A binder for this site on the immunity protein Imm1 faces a mixed chemical problem. The target's strands present tryptophan, methionine and leucine side chains, while aspartates and glutamates are scattered through both strands and loops. Covering the nonpolar surface means working among charged groups that need either water or a polar partner.

Target sequence: MLVIESWVINDDSPVPVSSEVVLEALRARIDRGQRETWLASSSGRVLAFVTNTERAMVMLLEEEGDPGEHAVDPEAEGSSDGFVLSNEQDDEYPDEDTVPIGEAFRLVEHIVGTGSWPTNARWVGDR

Starting binder, an 86-residue helical miniprotein: HLTPKERRANARLEHRARMALEGLAYYLENIPGDLEAQDRLLEAGASFVRRMSKEVREIFLREMRREDPEVYARLVARIAEQEAAQ

A model of the two together, with the target as the first chain:
Amino acid sequence: MLVIESWVINDDSPVPVSSEVVLEALRARIDRGQRETWLASSSGRVLAFVTNTERAMVMLLEEEGDPGEHAVDPEAEGSSDGFVLSNEQDDEYPDEDTVPIGEAFRLVEHIVGTGSWPTNARWVGDR
Amino acid sequence: HLTPKERRANARLEHRARMALEGLAYYLENIPGDLEAQDRLLEAGASFVRRMSKEVREIFLREMRREDPEVYARLVARIAEQEAAQ
């Protein structure tokens, strides 16, 4: 018997999202200007997705207090802005600490579906 | 200016504070008699706000004052109480 981890989008719906639905949900949120999305799992893990529509910062936490891990793009140079948090603050991230939006969607879909970074994903700990 | 690592840390604190304080607002409106739940949510929210960097905390508090003055007043009072207990 397999134990399936479920994920919900905070400040949205208490209904768990599947890997098949999560991307549609993220796109709908972005379309209405909600560029910061947090997901919580049934096991207490947290997944953050913060986008400027071109790139996203993707961060996975294993428990409360965990500094977490975030996806990286080591070949990217420069910085991008437009990462809008819930308080409407316009944040900037080095491009190497974000990934292109298509890759970010694939990361979130994979993590929601399997509970882990994809094996070909590049990420670092914030410890 | 915050480093990228500090921005991610403050994003986590902002998220947790907002969850706690939205929960408090829910209880105040819908279950006003459950004072223990209200106290726990307010205590947690204040603790998260206190851990934010100064810049992030000032912005968060300004937004909270605008969005929900009642929750804001309780939050500021609890932050002051927690700071006095240090």

All structures and effects on binding are computed, so they are plausible estimates rather than measurements. Each step alters the best design so far and is ranked against it.

## Step 1: position 12

Swapping arginine 12 to asparagine, in the binder's first helix, ranks worse. Arg12 lies across target Trp38, Met59, Leu61 and Pro67 and hydrogen-bonds to the Pro67 backbone. The variant cannot be placed reliably, perhaps because this design depends on the longer side chain's reach, and Arg12 stays.

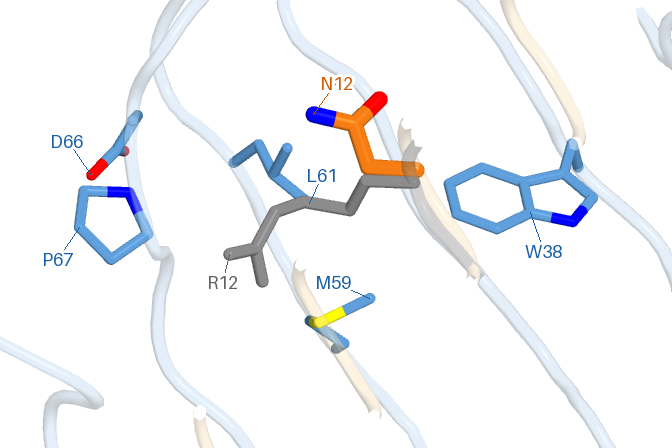
Arginine 12 (gray, old) to asparagine (orange, new), overlaid on the earlier pose, with target Trp38, Met59, Leu61 and Pro67 in blue. In every panel, a dashed line is a polar contact in that particular model; the text counts only contacts that most of the models share.

## Step 2: position 11

Changing alanine 11 to leucine, also in the first helix, is predicted to be beneficial. Alanine only grazes target Trp38, whereas leucine rests against both Trp38 and Leu85, probably filling a nonpolar gap. Binder Lys5 loses its hydrogen bond to the target Asp126 backbone, and binder His15 its contact with target Asn10. Leu11 is carried forward.

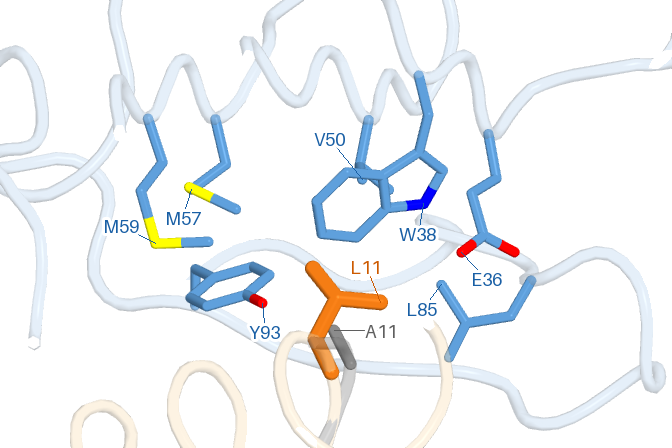
Alanine 11 to leucine, with target Trp38, Val50, Met59 and Leu85.

## Step 3: position 48

In the second helix, phenylalanine 48 to asparagine is predicted to be neutral. The ring only brushes target Glu64 and asparagine finds no lasting partner, so little seems to be at stake. Binder Met19 gains contact with target Asn10, while binder Glu14 loses a hydrogen bond to target Asn87. Phe48 is retained.

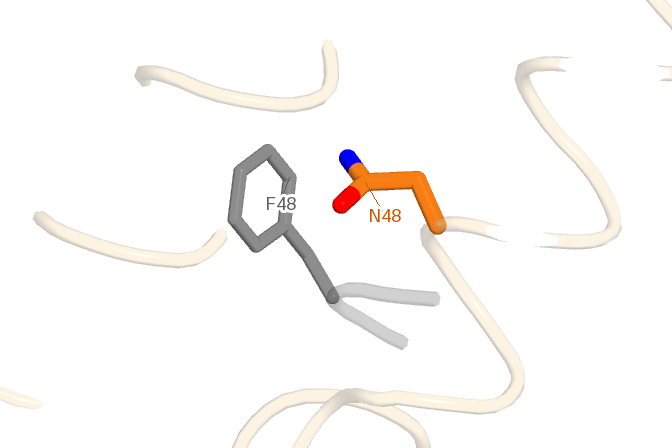
Phenylalanine 48 to asparagine, with the old binder laid onto the new pose and no target residue near enough to draw.

## Step 4: position 12

The swap of arginine 12 to leucine is computed to be unfavorable. Leucine touches target Trp38 and Leu61 but gives up Met59 and Pro67, and its side chain cannot hydrogen-bond to the Pro67 backbone. Binder Arg8 also loses its hydrogen bond to target His70. Nonpolar contact alone seems insufficient here.

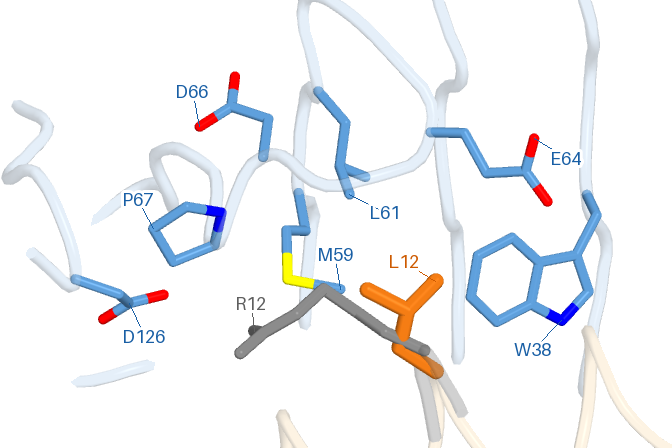
Arginine 12 to leucine, with target Trp38, Met59, Leu61 and Pro67.

## Step 5: position 5

Lysine 5 to histidine, early in the first helix, ranks about the same. Lysine hydrogen-bonds to the backbone of the target's terminal Arg127, and histidine to that of neighboring Asp126, so one polar link apparently substitutes for another. Binder Arg16 also gains a hydrogen bond to the target Asp66 backbone. Lys5 stays.

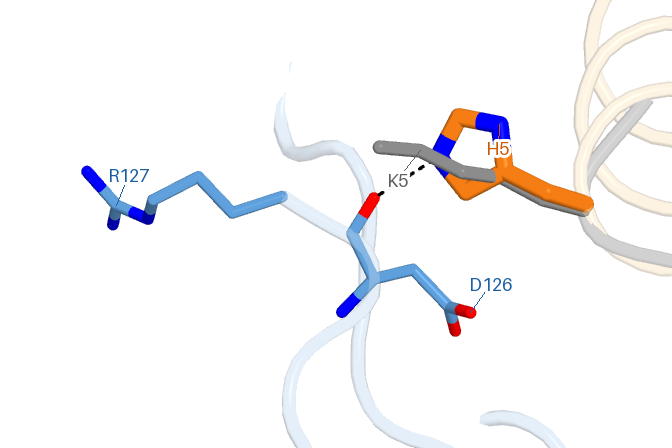
Lysine 5 to histidine, beside target Asp126 and Arg127.

## Step 6: positions 8 and 18

Together, the first-helix swaps arginine 8 to methionine and arginine 18 to glutamate rank far worse. Arg8 lies against target Met57 and Met59, hydrogen-bonds to His70 and forms a salt bridge with Asp126, while Arg18 merely skims target Asp11 and Trp38. No dependable complex emerges for the variant. Removing positive charge and adding negative charge could both hurt near an acidic surface, and their effects cannot be separated.

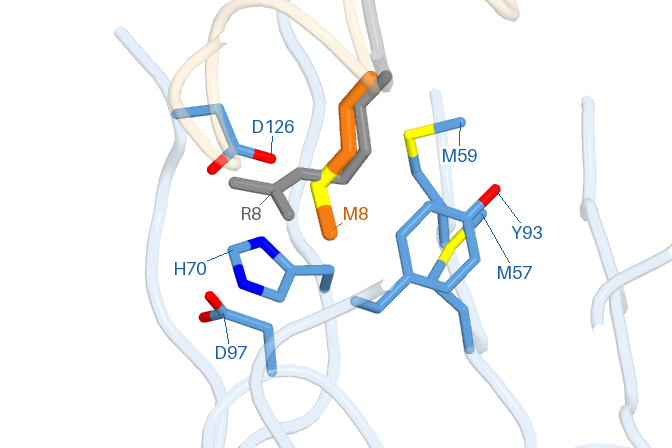
Arginine 8 to methionine, with target Met57, Met59, His70 and Asp126.

## Step 7: positions 8 and 59

Pairing arginine 8 to leucine with isoleucine 59 to leucine is predicted to be strongly deleterious. Ile59, in the third helix, touches target Asn87 and Gln89 beforehand, and the variant's placement is uncertain. Leu8 cannot reproduce arginine's polar links to target His70 and Asp126, a plausible cause, though the swap at 59 may contribute.

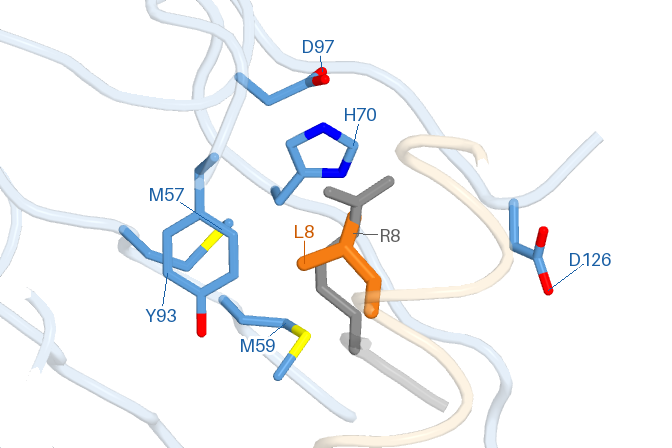
Arginine 8 to leucine, with target Met57, Met59, His70 and Asp126.

## Step 8: position 12

Arginine 12 to asparagine, now alongside binder Leu11, ranks far worse. Here Arg12 contacts target Met59, Leu61 and Pro67, with a hydrogen bond to the Pro67 backbone. The variant again lacks a credible docking arrangement, suggesting that Leu11 alone does not make the shorter side chain workable.

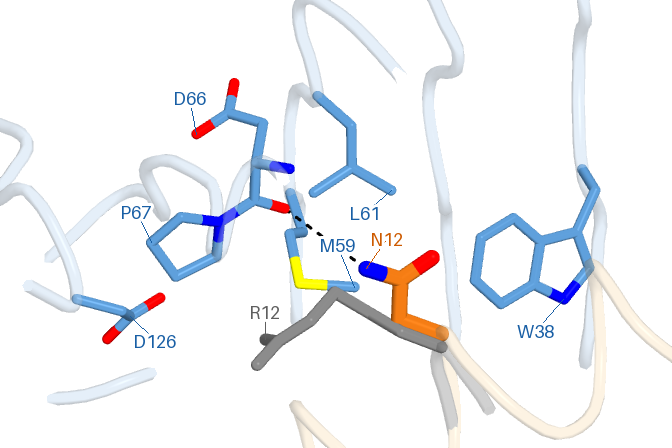
Arginine 12 to asparagine, with target Met59, Leu61, Asp66 and Pro67.

## Step 9: position 8

On its own, arginine 8 to lysine is computed to be highly unfavorable, and it leaves the binder's position unresolved. Lysine keeps the positive charge, so charge is evidently not enough. Arginine's flat guanidinium group probably matters because it can lie against target Met57 and Met59 while donating hydrogen bonds toward His70 and Asp126.

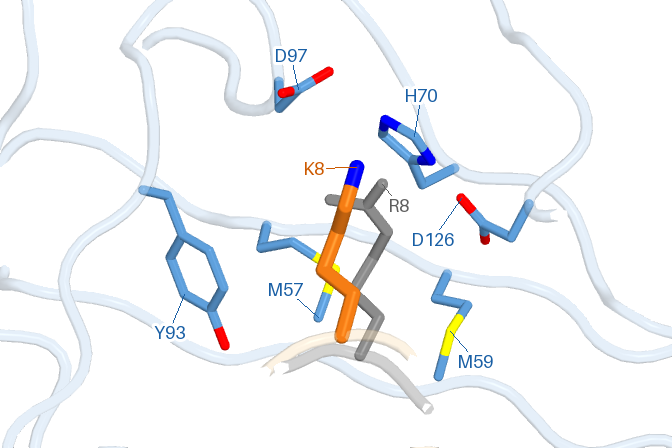
Arginine 8 to lysine, with target Met57, His70, Asp97 and Asp126.

## Step 10: position 12

With arginine 12 to tyrosine, the design ranks worse. The ring meets target Trp38, Leu61 and Glu64 but loses Met59 and the backbone hydrogen bond at Pro67. Other links shift too: binder His15 regains target Asn10, and binder Arg7 loses the target Glu92 backbone. As with leucine, bulk does not seem to replace a polar tie to the target loop.

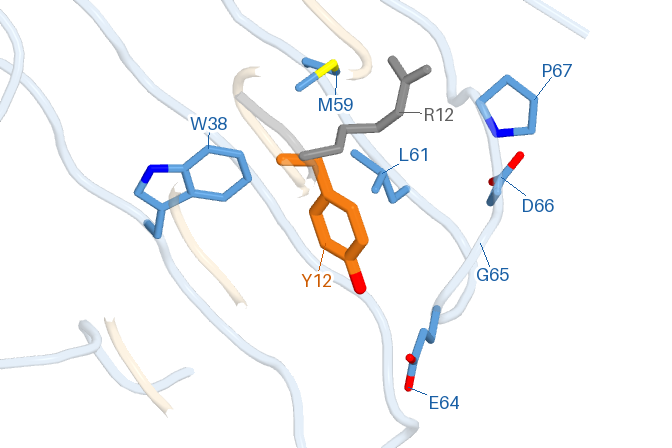
Arginine 12 to tyrosine, with target Trp38, Leu61, Glu64 and Pro67.

## Step 11: position 5

Swapping lysine 5 to leucine is predicted to be severely deleterious. Lys5 hydrogen-bonds to the target Arg127 backbone, and the variant yields no trustworthy interface. Since histidine is tolerated, this position appears to need a polar side chain that can engage the end of the target chain.

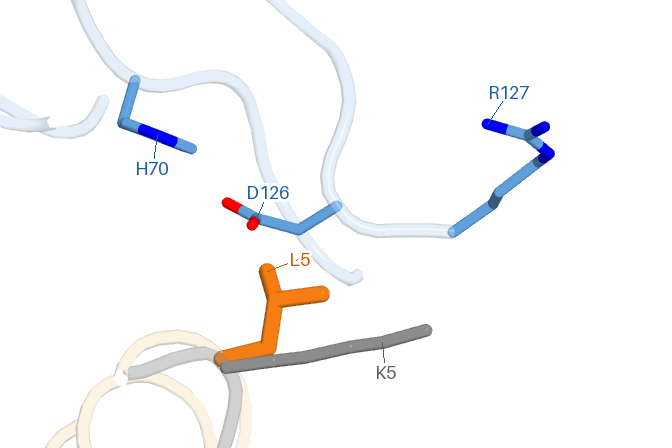
Lysine 5 to leucine, overlaid on the earlier pose, with target His70, Asp126 and Arg127.

## Step 12: position 19

Farther along the first helix, methionine 19 to histidine ranks worse. Methionine makes only glancing contact with target Asn10, and histidine has no consistent partner. The contacts do not explain this result.

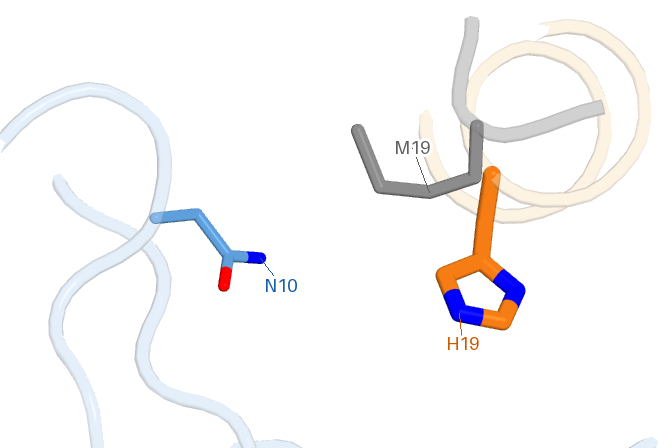
Methionine 19 to histidine, near target Asn10.

## Step 13: position 4

Proline 4 to tyrosine is computed to be very unfavorable. Pro4 sits against target Pro94, whereas the variant cannot be docked with confidence. A large ring may not fit there, or the start of the first helix may benefit from proline's rigidity.

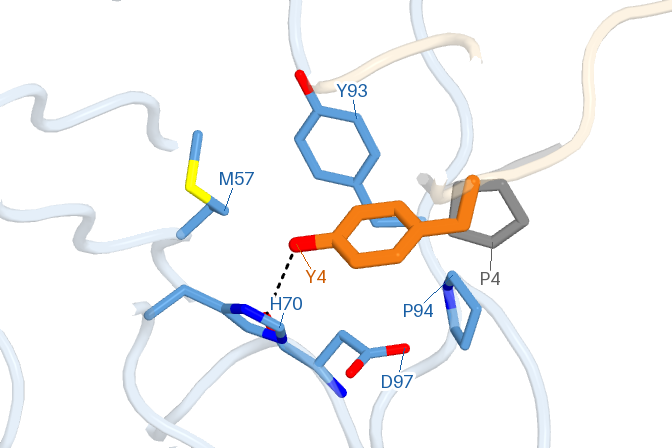
Proline 4 to tyrosine, with target His70, Tyr93, Pro94 and Asp97.

## Step 14: position 11

Changing leucine 11 to serine ranks far worse. Leucine covers target Trp38 and Leu85, and with serine no bound arrangement is well defined. A small hydroxyl-bearing side chain is a poor match for those residues. Together with the alanine comparison, this suggests that position 11 rewards nonpolar bulk.

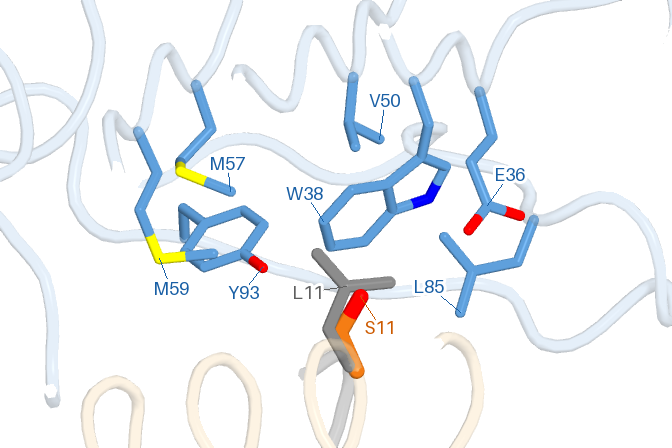
Leucine 11 to serine, overlaid on the earlier pose, with target Trp38, Val50 and Leu85.

## Step 15: positions 7 and 59

The combination of arginine 7 to asparagine and isoleucine 59 to tyrosine is predicted to be deleterious. In the first helix, Asn7 still touches target Asp91 and Tyr93 but lacks arginine's salt bridge to Asp91 and hydrogen bond to the Glu92 backbone. Tyr59 gains a hydrogen bond to the target Asn87 backbone and loses Gln89, while binder Arg8 loses its hydrogen bond to target His70. The missing polar links may outweigh the new one, but neither swap is tested alone.

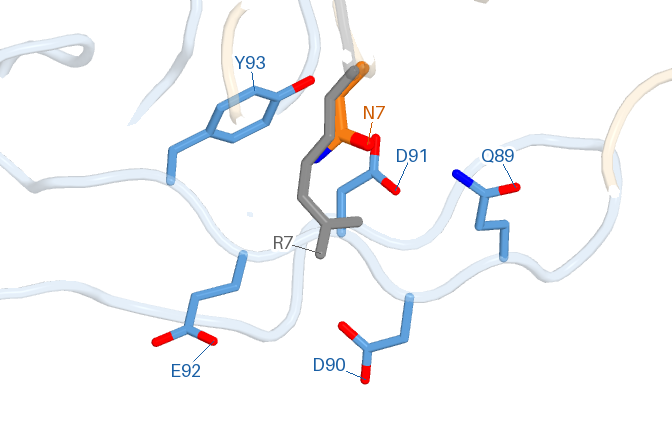
Arginine 7 to asparagine, with target Asp91, Glu92 and Tyr93.

## Step 16: position 16

Arginine 16 to alanine, in the first helix, ranks far better. Arginine hovers by target Leu61 and the stretch from Glu63 to Asp66 without engaging firmly, whereas alanine settles against Glu64. Binder Arg12 gains a hydrogen bond to the target Asp66 backbone, and binder His15 one to target Glu64. Trimming the side chain may let this acidic loop fit more closely against the helix. Binder Glu14 loses its hydrogen bond to target Asn87, and binder Arg8 some contact with target Asp126. Ala16 joins Leu11 in the best design so far.

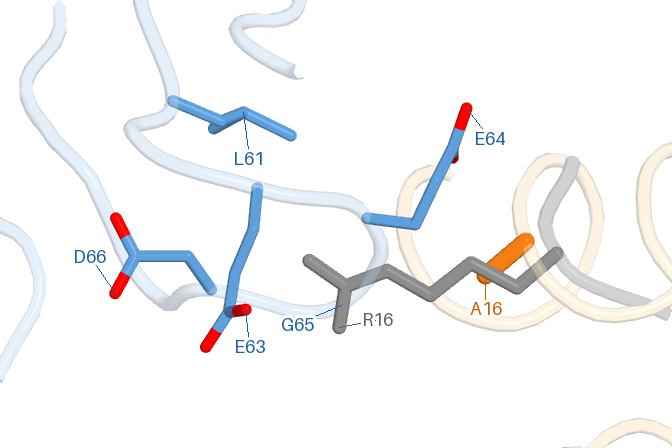
Arginine 16 to alanine, with target Leu61, Glu63, Glu64, Gly65 and Asp66.

## Step 17: positions 12 and 59

Made together, arginine 12 to asparagine and isoleucine 59 to arginine are computed to be favorable. Asn12 preserves contact with target Met59 and Leu61 and the hydrogen bonds to the Asp66 and Pro67 backbone. Ile59 has no persistent partner by this stage, whereas Arg59 hydrogen-bonds to target Gln89. Binder Lys5 and Arg51 gain hydrogen bonds to the target backbone at Asp126 and Gly65, respectively.

Asn12 ranks poorly in the designs that carry Arg16, so Ala16 may bring the loop within reach of a shorter side chain. Arg59 could also be compensating, and neither swap can be credited alone. Both are kept.

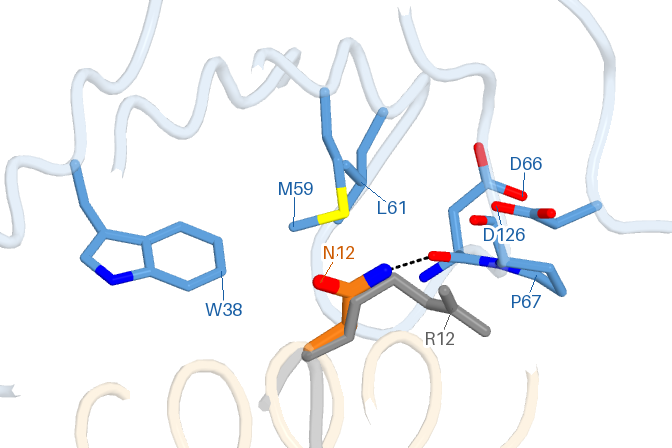
Arginine 12 to asparagine, with target Met59, Leu61, Asp66 and Pro67.

## The resulting design

The best design overall carries Leu11, Asn12, Ala16 and Arg59. It ranks far better than the start, and its interface is predicted with confidence.

Final sequence: HLTPKERRANLNLEHAARMALEGLAYYLENIPGDLEAQDRLLEAGASFVRRMSKEVRERFLREMRREDPEVYARLVARIAEQEAAQ

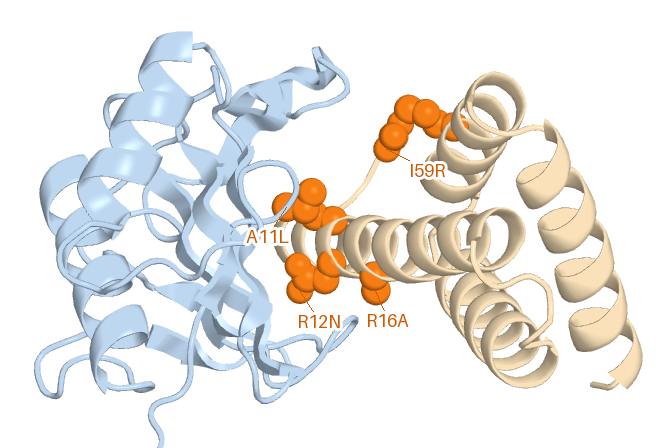
The whole final complex, with the target in pale blue, the binder in pale orange and side chains that differ from the start as orange spheres.

## What the target asks of a binder

The predictions favor an interface carried mainly by the binder's first helix. Position 8 calls for arginine, which in the final model lies against target Met57, Met59 and His70 and forms salt bridges with Asp97 and Asp126. Position 11 suits a nonpolar side chain such as leucine against target Trp38. Near the helix start, the preferences are proline at 4 against target Pro94, a hydrogen-bond donor at 5 for the target's terminal backbone and, less certainly, arginine at 7.

Facing the target loop from Glu64 to Pro67, the predictions favor a small residue at 16 and a side chain at 12 that donates hydrogen bonds to the loop's backbone. Arginine serves at 12, while asparagine is favored only in the company of Ala16 and Arg59.

Swaps to avoid include lysine at 8, serine at 11, leucine at 5, tyrosine at 4, leucine or tyrosine at 12, and histidine at 19. Although the site is acidic, positive charge is expected to help binding mainly where the side chain's shape fits a specific partner.